Designing a minibinder against a putative pre-16S rRNA nuclease

A binder at this site had to meet two kinds of chemistry at once. A loop and an adjoining strand offered nonpolar rings and backbone hydrogen-bonding groups, while the neighboring helices carried charged side chains that are costly to remove from water. The target was a putative pre-16S rRNA nuclease from an Armatimonadota bacterium, and the binder was a 67-residue miniprotein. All structures were computed, and each outcome came from comparing predicted interfaces rather than from measurement.

Target sequence: MRFLAIDYGTKRIGLAACDELEFGAYPLTTIHRSRSLRHDLGEILRLATGEQIQAIVIGLPLNADGSHGPSAQAATEFSRALSKMTTLPISLHDEYGTTADAEEMMLEADISRAKRREKIDQMAAASILRSFLRHRADEKRKGQTTQPEPSADKQVP

Starting binder sequence: SEEEVYDLVLRIRELLAERGDDVQVGRQPSGRYFLYLEENGKSRLVLSSRDAAKVIRELRRILREAQ

Backbone model:
Amino acid sequence: MRFLAIDYGTKRIGLAACDELEFGAYPLTTIHRSRSLRHDLGEILRLATGEQIQAIVIGLPLNADGSHGPSAQAATEFSRALSKMTTLPISLHDEYGTTADAEEMMLEADISRAKRREKIDQMAAASILRSFLRHRADEKRKGQTTQPEPSADKQVP
Amino acid sequence: SEEEVYDLVLRIRELLAERGDDVQVGRQPSGRYFLYLEENGKSRLVLSSRDAAKVIRELRRILREAQ
Repeated sequence: MRFLAIDYGTKRIGLAACDELEFGAYPLTTIHRSRSLRHDLGEILRLATGEQIQAIVIGLPLNADGSHGPSAQAATEFSRALSKMTTLPISLHDEYGTTADAEEMMLEADISRAKRREKIDQMAAASILRSFLRHRADEKRKGQTTQPEPSADKQVP
Repeated sequence: SEEEVYDLVLRIRELLAERGDDVQVGRQPSGRYFLYLEENGKSRLVLSSRDAAKVIRELRRILREAQ
């Protein structure tokens, strides 16, 4: 399934995606917030159509104790607003684990500071998606019926 | 090639899964790969490149170390 992951922020929105095989996430782009939430949501959905996205994952930045802080409330409100404009499935994914699993970023020497910030936002969205894809793969593995070799073929005498 | 990249990812994942580790590769429409290695609950960007041959070499190195 082709997922779009969203790292919501007050100034910028980081986007990442995966292919239909779900082998991994890639950074996609950064949207600079406008004065119109509806405009920003429309831009996201145009990108989702262009990338043939089938479902959306939004990072949920919970507090360390699992409670909702201001950032989690903002992400939830953003998700609610987006759901009014699309029929695509939307899920929230707990960022706390992804923050604890924060990637060590390799800095590219020849990138401007402005472009570095955009890449950081996209990479944060990719981290959310990598965590989500890992969780999906684990759930699929648990739900699959394995064909174990019968223990009788390797009998203990 | 792109097929070889994904074949290597699948092979490495089989070896790493027993340790709770993972390898992930994303490919932008532009053709740029992002290779991540997940170890000890941490995700690290190993390589970002449009050169599939570089990606394949890194994946082969990871495969050898996992065996």

In the starting model, the binder's first helix lay against Phe23 in the target loop. Its first strand ran past that loop toward target Tyr26 and Pro27, and its sheet also faced the target's helical residues Met123, Arg130 and Arg134. Each variant carried one substitution and was compared with the current lead, which at first was the starting design.

1. Changing Tyr6 to Arg, in the binder's first helix, decreased predicted affinity. The tyrosine had rested against target Phe23 and formed a hydrogen bond with target Asp19. Arginine still reached Phe23, but it lost the hydrogen bond and made no salt bridge in its place. New contacts between binder Tyr36 and target Glu103 did not compensate. A flexible, charged chain was probably a poorer partner for Phe23 than an aromatic ring.

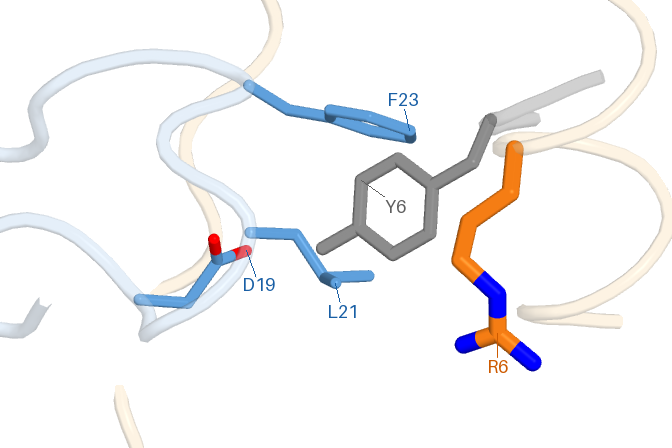
Binder Tyr6 to Arg near target Asp19, Leu21 and Phe23, with the old side chain in gray, the new one in orange and target residues in blue. Only one of the repeated predictions is pictured each time, with dashes for its possible hydrogen bonds; the discussion ignores those that don't recur across predictions.

2. The substitution of Asp22 to Asn, in the first strand, was predicted to stabilize the complex. Aspartate had lain against target Arg134, whereas asparagine kept no persistent contact with the target. Elsewhere, binder Gln28 gained a contact with target Pro27. These changes did not clearly explain the gain, especially since a negative charge had been removed from beside an arginine. This variant became the current lead.

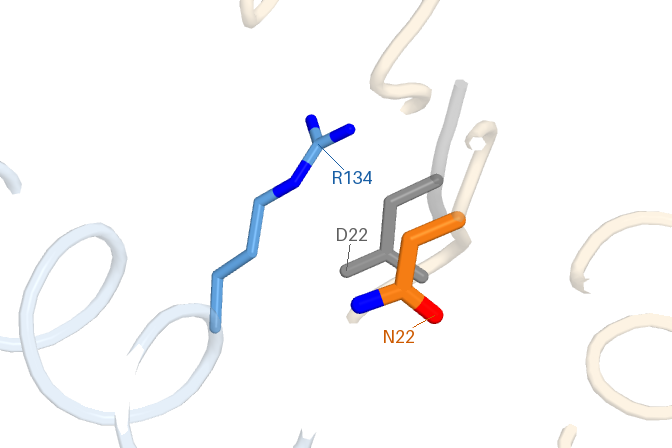
Binder Asp22 to Asn, shown with target Arg134.

3. With Val9 to Glu, in the first helix, predicted binding was much weaker. Valine had been part of the nonpolar surface around target Phe23, and the variant could not be placed on the target with confidence. The likely cause was the cost of burying a carboxylate against a phenyl ring, with no positive partner to replace its lost water.

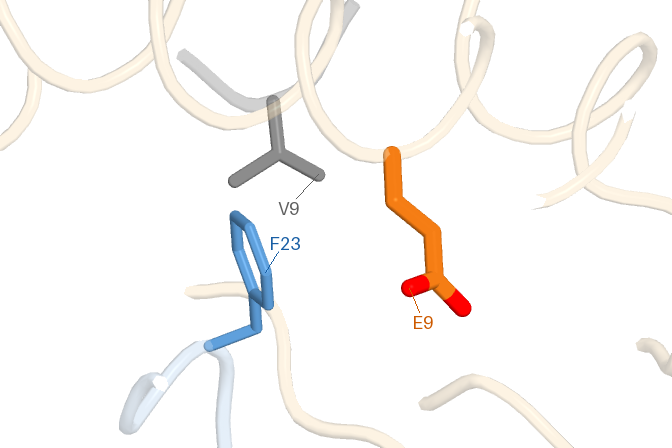
Binder Val9 to Glu beside target Phe23, with the variant laid onto the earlier design's pose.

4. Arg13 to Gln, farther along the same helix, had a negative predicted effect. Arginine had both leaned on target Phe23 and donated a hydrogen bond to its backbone. The shorter glutamine only grazed that residue. Contacts appeared elsewhere, from binder Tyr6, Asn22 and Gln24 to target Asp19, Arg134 and Phe23, respectively, but they did not offset the loss. The position seemed to need arginine's reach and its hydrogen-bonding tip.

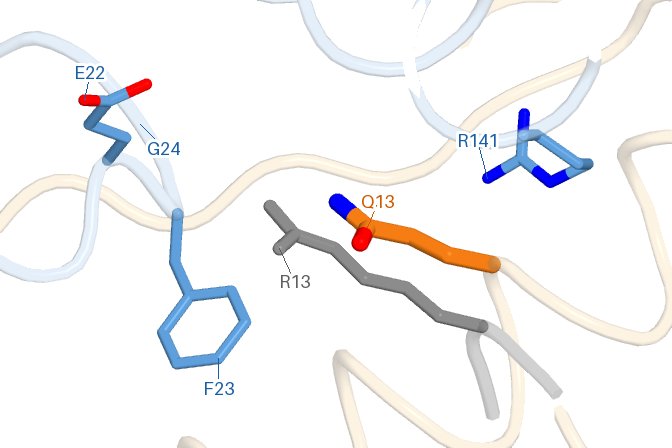
Binder Arg13 to Gln, shown with target Glu22, Phe23, Gly24 and Arg141.

5. Predicted affinity fell sharply when Pro29, in the loop after the first strand, was changed to Leu. Proline had sat against the ring of target Tyr26. In the variant, the binder settled in a different position, with leucine against target Arg2, Glu51 and Gln52. Although some new contacts formed, binder Arg13 no longer lay against Phe23, Gly20 lost its backbone hydrogen bond to Arg134, and Gln28 lost its packing with Pro27. Proline probably supplied both a compact partner for tyrosine and a restraint on the loop.

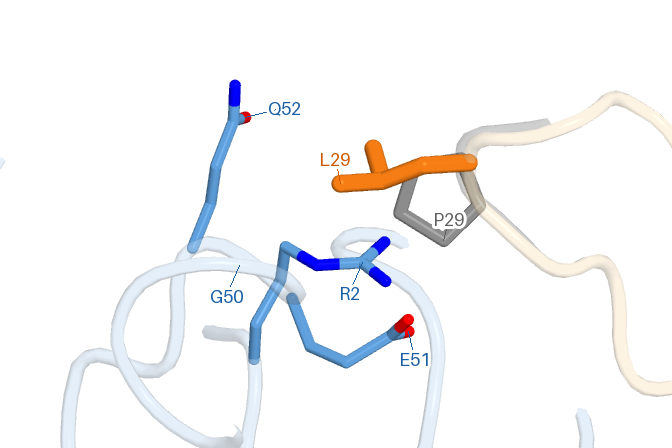
Binder Pro29 to Leu near target Arg2, Glu51 and Gln52, with the old binder laid onto the new pose.

6. Gly20 to Tyr, in the loop before the first strand, was predicted to destabilize the complex. The glycine backbone had formed a hydrogen bond with target Arg134, but tyrosine found no lasting partner. The binder again moved, gaining some contacts while losing the packing of Arg13, Gln24 and Gln28 against target Phe23, Gly24 and Pro27, respectively. Glycine can adopt backbone angles that strain other residues, and this turn may have relied on that freedom.

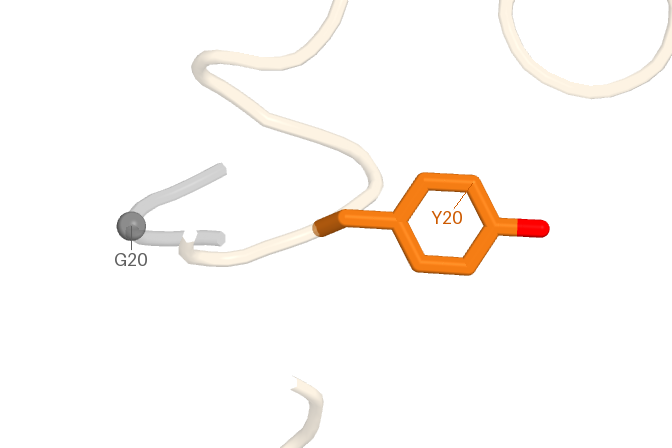
Binder Gly20 to Tyr, with the old binder laid onto the new pose and no target residue close enough to be drawn.

7. Shortening Tyr6 to Ala weakened predicted binding. In the current lead, this helix residue contacted target Phe23 without the earlier hydrogen bond to Asp19, and alanine still touched Phe23. The partner was therefore unchanged, but a methyl group offers much less surface than a ring. Together with the arginine variant, this suggested that the aromatic ring itself was useful.

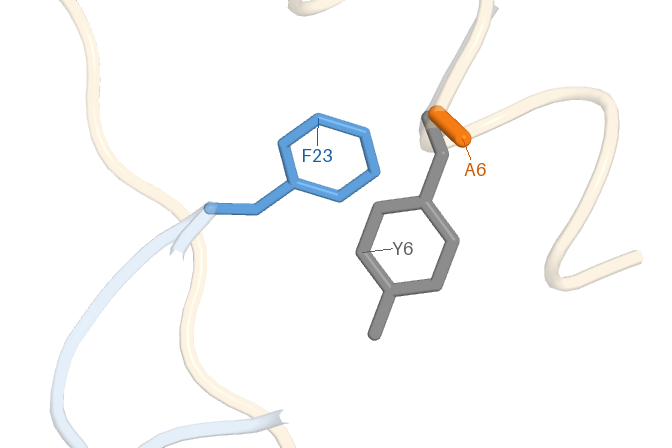
Binder Tyr6 to Ala beside target Phe23.

8. For Ser43 to Glu, in the third strand, the predicted effect was positive. Serine had formed a hydrogen bond with target Arg130. The longer glutamate lay against that arginine and made a salt bridge with it. Binder Tyr36 gave up its own hydrogen bond to Arg130, while binder Asn22 came into contact with target Arg134. A charge pair supported by side-chain packing plausibly outweighed the neutral hydrogen bonds it replaced. The variant, now carrying Asn22 and Glu43, became the current lead.

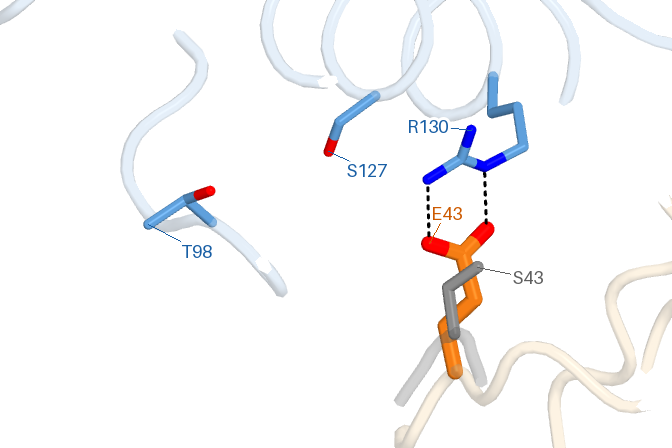
Binder Ser43 to Glu, shown with target Thr98, Ser127 and Arg130.

9. Changing Asn22 to Phe, in the first strand, increased predicted affinity. Asparagine had touched only target Arg134, whereas the phenyl ring covered both Arg134 and Ala137, about one helical turn away. Binder Gln24 lost its contact with target Gly24. Arginine has a hydrocarbon stem and a flat guanidinium group, both of which can lie against a ring, so broader packing on this helix was the likely benefit. Phe22 joined Glu43 in the current lead.

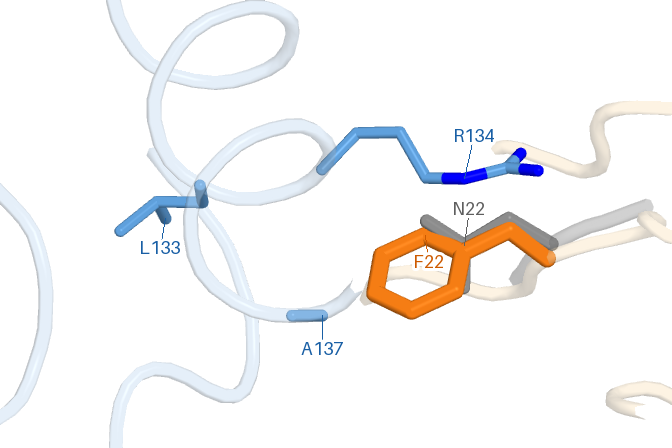
Binder Asn22 to Phe, shown with target Leu133, Arg134 and Ala137.

10. Tyr36 to Trp, in the second strand, left predicted affinity essentially unchanged. Tryptophan kept tyrosine's contact with target Arg130 and extended to Met123, and binder Gln24 regained its contact with target Gly24. The larger ring was accommodated, but the added contacts brought no evident advantage. The current lead kept its tyrosine.

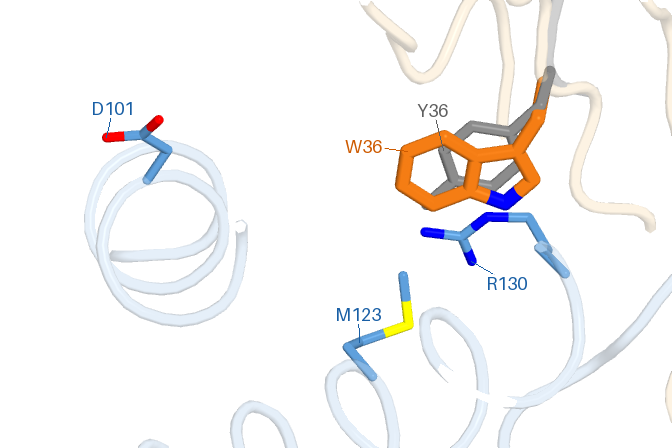
Binder Tyr36 to Trp, shown with target Asp101, Met123 and Arg130.

11. The predicted effect of Leu45 to Phe, in the third strand, was neutral. Leucine had only brushed target Glu104, and phenylalanine made no consistent contact with the target. At this margin of the interface, a larger nonpolar group apparently had little to cover, and it was not retained.

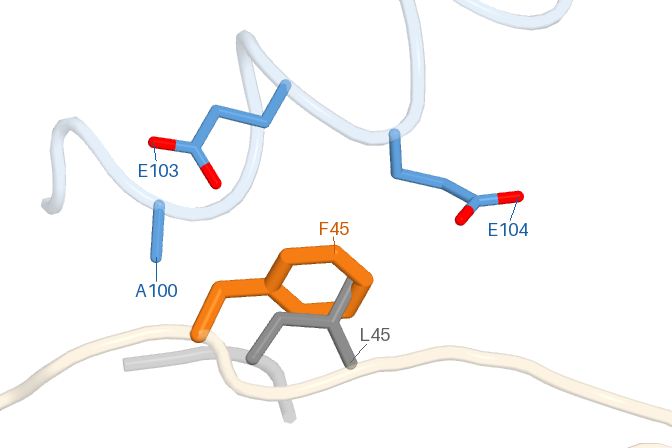
Binder Leu45 to Phe near target Ala100, Glu103 and Glu104.

12. Leu45 to Glu was predicted neither to stabilize nor to destabilize the complex. A marginal contact with target Glu104 gave way to an equally faint one with Met123. The tolerance of aliphatic, aromatic and acidic side chains suggested that this position contributed little to the interface. Leucine stayed in the current lead.

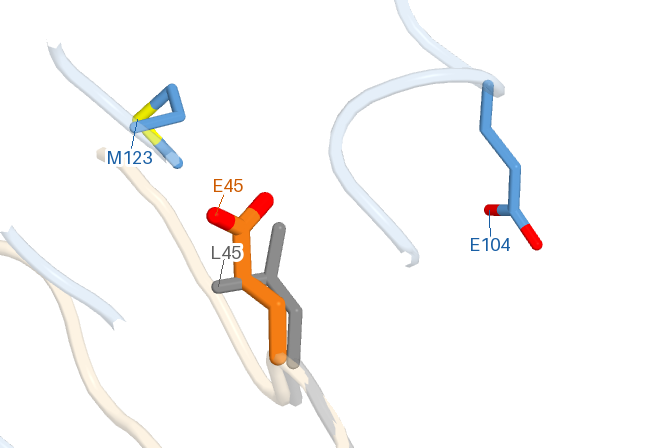
Binder Leu45 to Glu near target Glu104 and Met123.

13. Val25 to Glu, in the first strand, was predicted to destabilize the complex severely. Valine had made backbone-to-backbone hydrogen bonds with target Phe23 and Gly24, and the variant gave no reliable bound arrangement. Glutamate has the same backbone groups, so the side chain presumably acted indirectly. Branched valine favors an extended strand, and replacing it with a charge may have disturbed the shape or the nonpolar surroundings that supported those bonds.

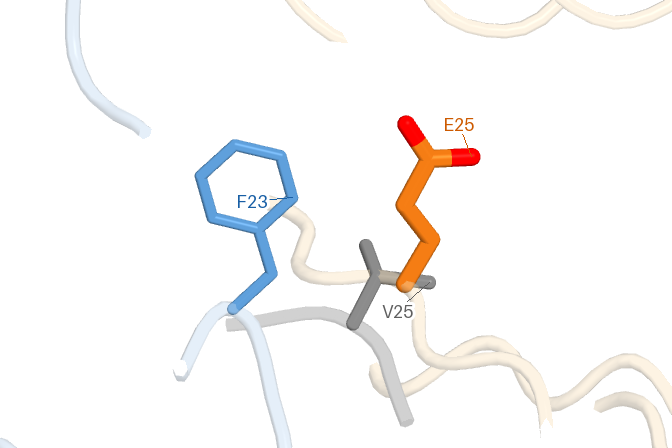
Binder Val25 to Glu beside target Phe23, with the old and new side chains shown.

14. Predicted binding was no stronger or weaker with Ser48 to Lys, in the third strand. Serine had made no lasting target contact, while lysine reached far enough to form a hydrogen bond with the backbone of target Met106. Such a peripheral bond may barely repay the cost of displacing water and ordering a long side chain. The substitution was not carried forward.

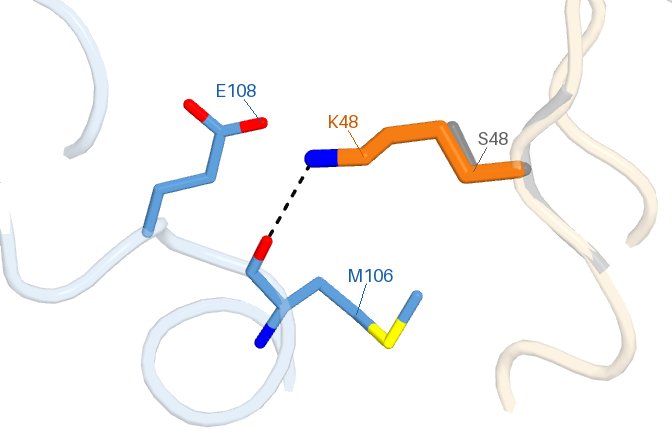
Binder Ser48 to Lys near target Met106 and Glu108.

15. Glu2 to Lys, at the start of the first helix, made no appreciable difference to predicted affinity. Neither side chain engaged the target persistently. Reversing the charge probably mattered little because the position lay outside the interface, and the current lead kept Glu2.

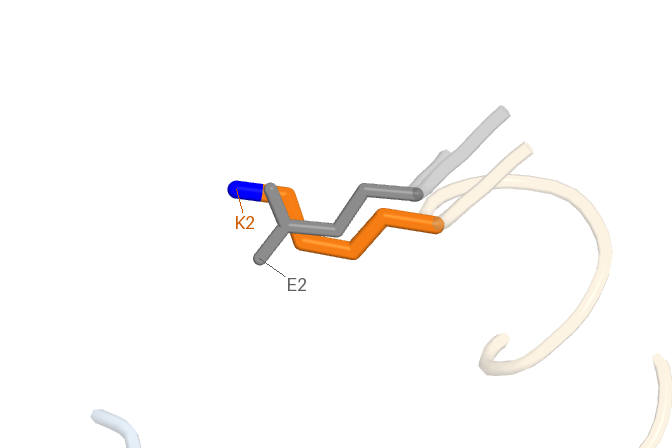
Binder Glu2 to Lys, with no target residue close enough to be drawn.

16. With Leu10 to Arg, also in the first helix, predicted affinity held steady. Both side chains lay against target Phe23. Arginine's hydrocarbon stem may have stood in for leucine while its charged end remained in water. The residues around Phe23 thus differed in tolerance, since arginine at position 6 had lowered predicted affinity. Leu10 was retained.

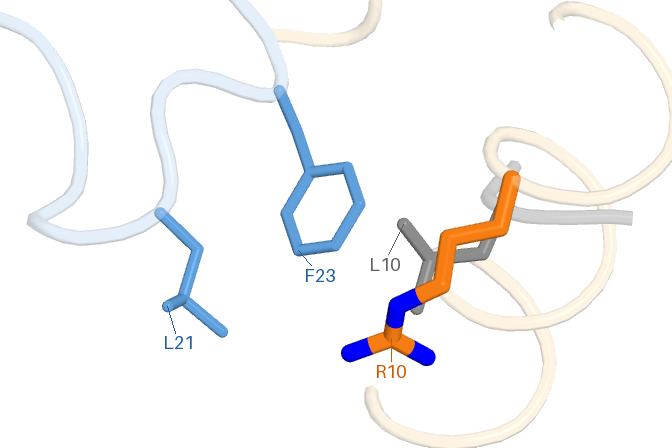
Binder Leu10 to Arg, shown with target Leu21 and Phe23.

17. Replacing helix residue Arg13 with Leu decreased predicted affinity. In the current lead, arginine lay against target Phe23 and formed hydrogen bonds with the backbones of Glu22 and Phe23. Leucine kept none of these contacts, and gains at binder Tyr6, Gln24 and Tyr36 did not make up for them. Neither a shorter polar residue nor a nonpolar one had matched arginine, which supported the inference that length and hydrogen bonding were needed together.

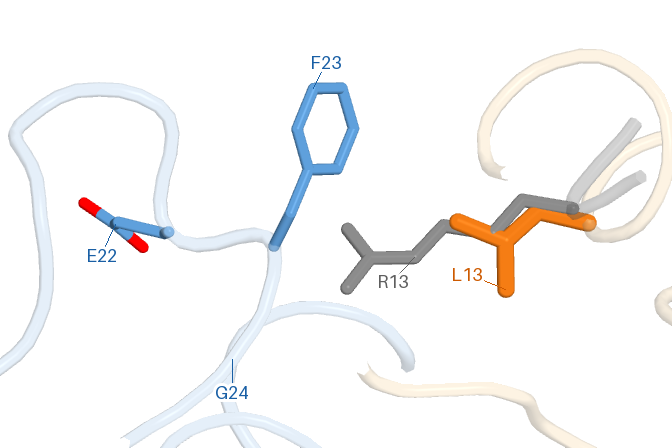
Binder Arg13 to Leu, shown with target Glu22, Phe23 and Gly24.

18. Phe22 to Tyr, in the first strand, had a negligible predicted effect. Tyrosine covered target Arg134 and Ala137 as phenylalanine had, and its hydroxyl added no new contact. The shared ring therefore appeared to be the useful feature. The current lead kept Phe22.

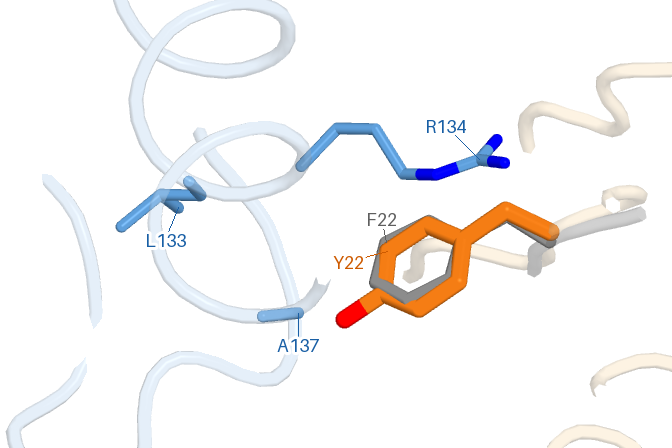
Binder Phe22 to Tyr, shown with target Leu133, Arg134 and Ala137.

The best design overall was variant 9, which differed from the start by Asp22 to Phe, reached by way of Asn, and Ser43 to Glu. Its predicted binding was far stronger than that of the starting design, and its interface was modelled with confidence.

Final binder sequence: SEEEVYDLVLRIRELLAERGDFVQVGRQPSGRYFLYLEENGKERLVLSSRDAAKVIRELRRILREAQ

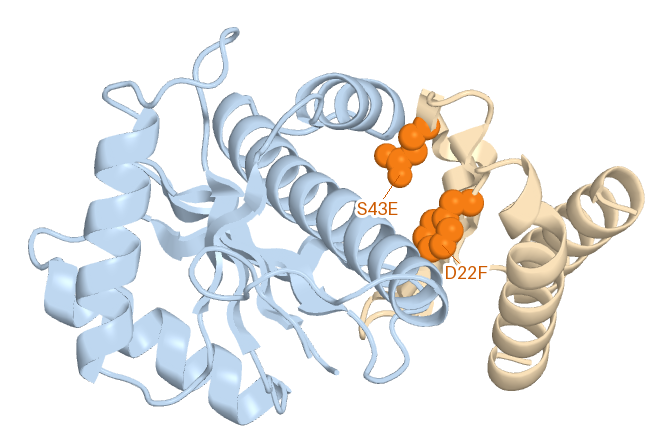
The whole final complex, with the target in pale blue, the binder in pale orange and the side chains that differ from the start as orange spheres.

Around target Phe23, the predictions favored an aromatic ring at binder position 6, a small nonpolar residue at 9 and an arginine at 13 able to reach the loop backbone, while position 10 accepted either leucine or arginine. They also favored Val25 for backbone pairing with that loop, Pro29 against target Tyr26 and Gly20 in the turn beside target Arg134.

On the helical side, the predictions favored treating the target's arginines differently, with a glutamate at binder position 43 to pair with Arg130 and a phenylalanine or tyrosine at 22 to cover Arg134 and Ala137. Either tyrosine or tryptophan served at 36. The salt bridge from binder Glu38 to Arg134 and the contacts of binder Ala17, Gln24, Gln28 and Phe34 were present in the final model but went untested, and the substitutions tried at 2, 45 and 48 offered no predicted gain. The changes to avoid were the loss of Tyr6, Arg13 or Gly20 and, above all, an acidic residue at 9 or 25 or a leucine in place of Pro29.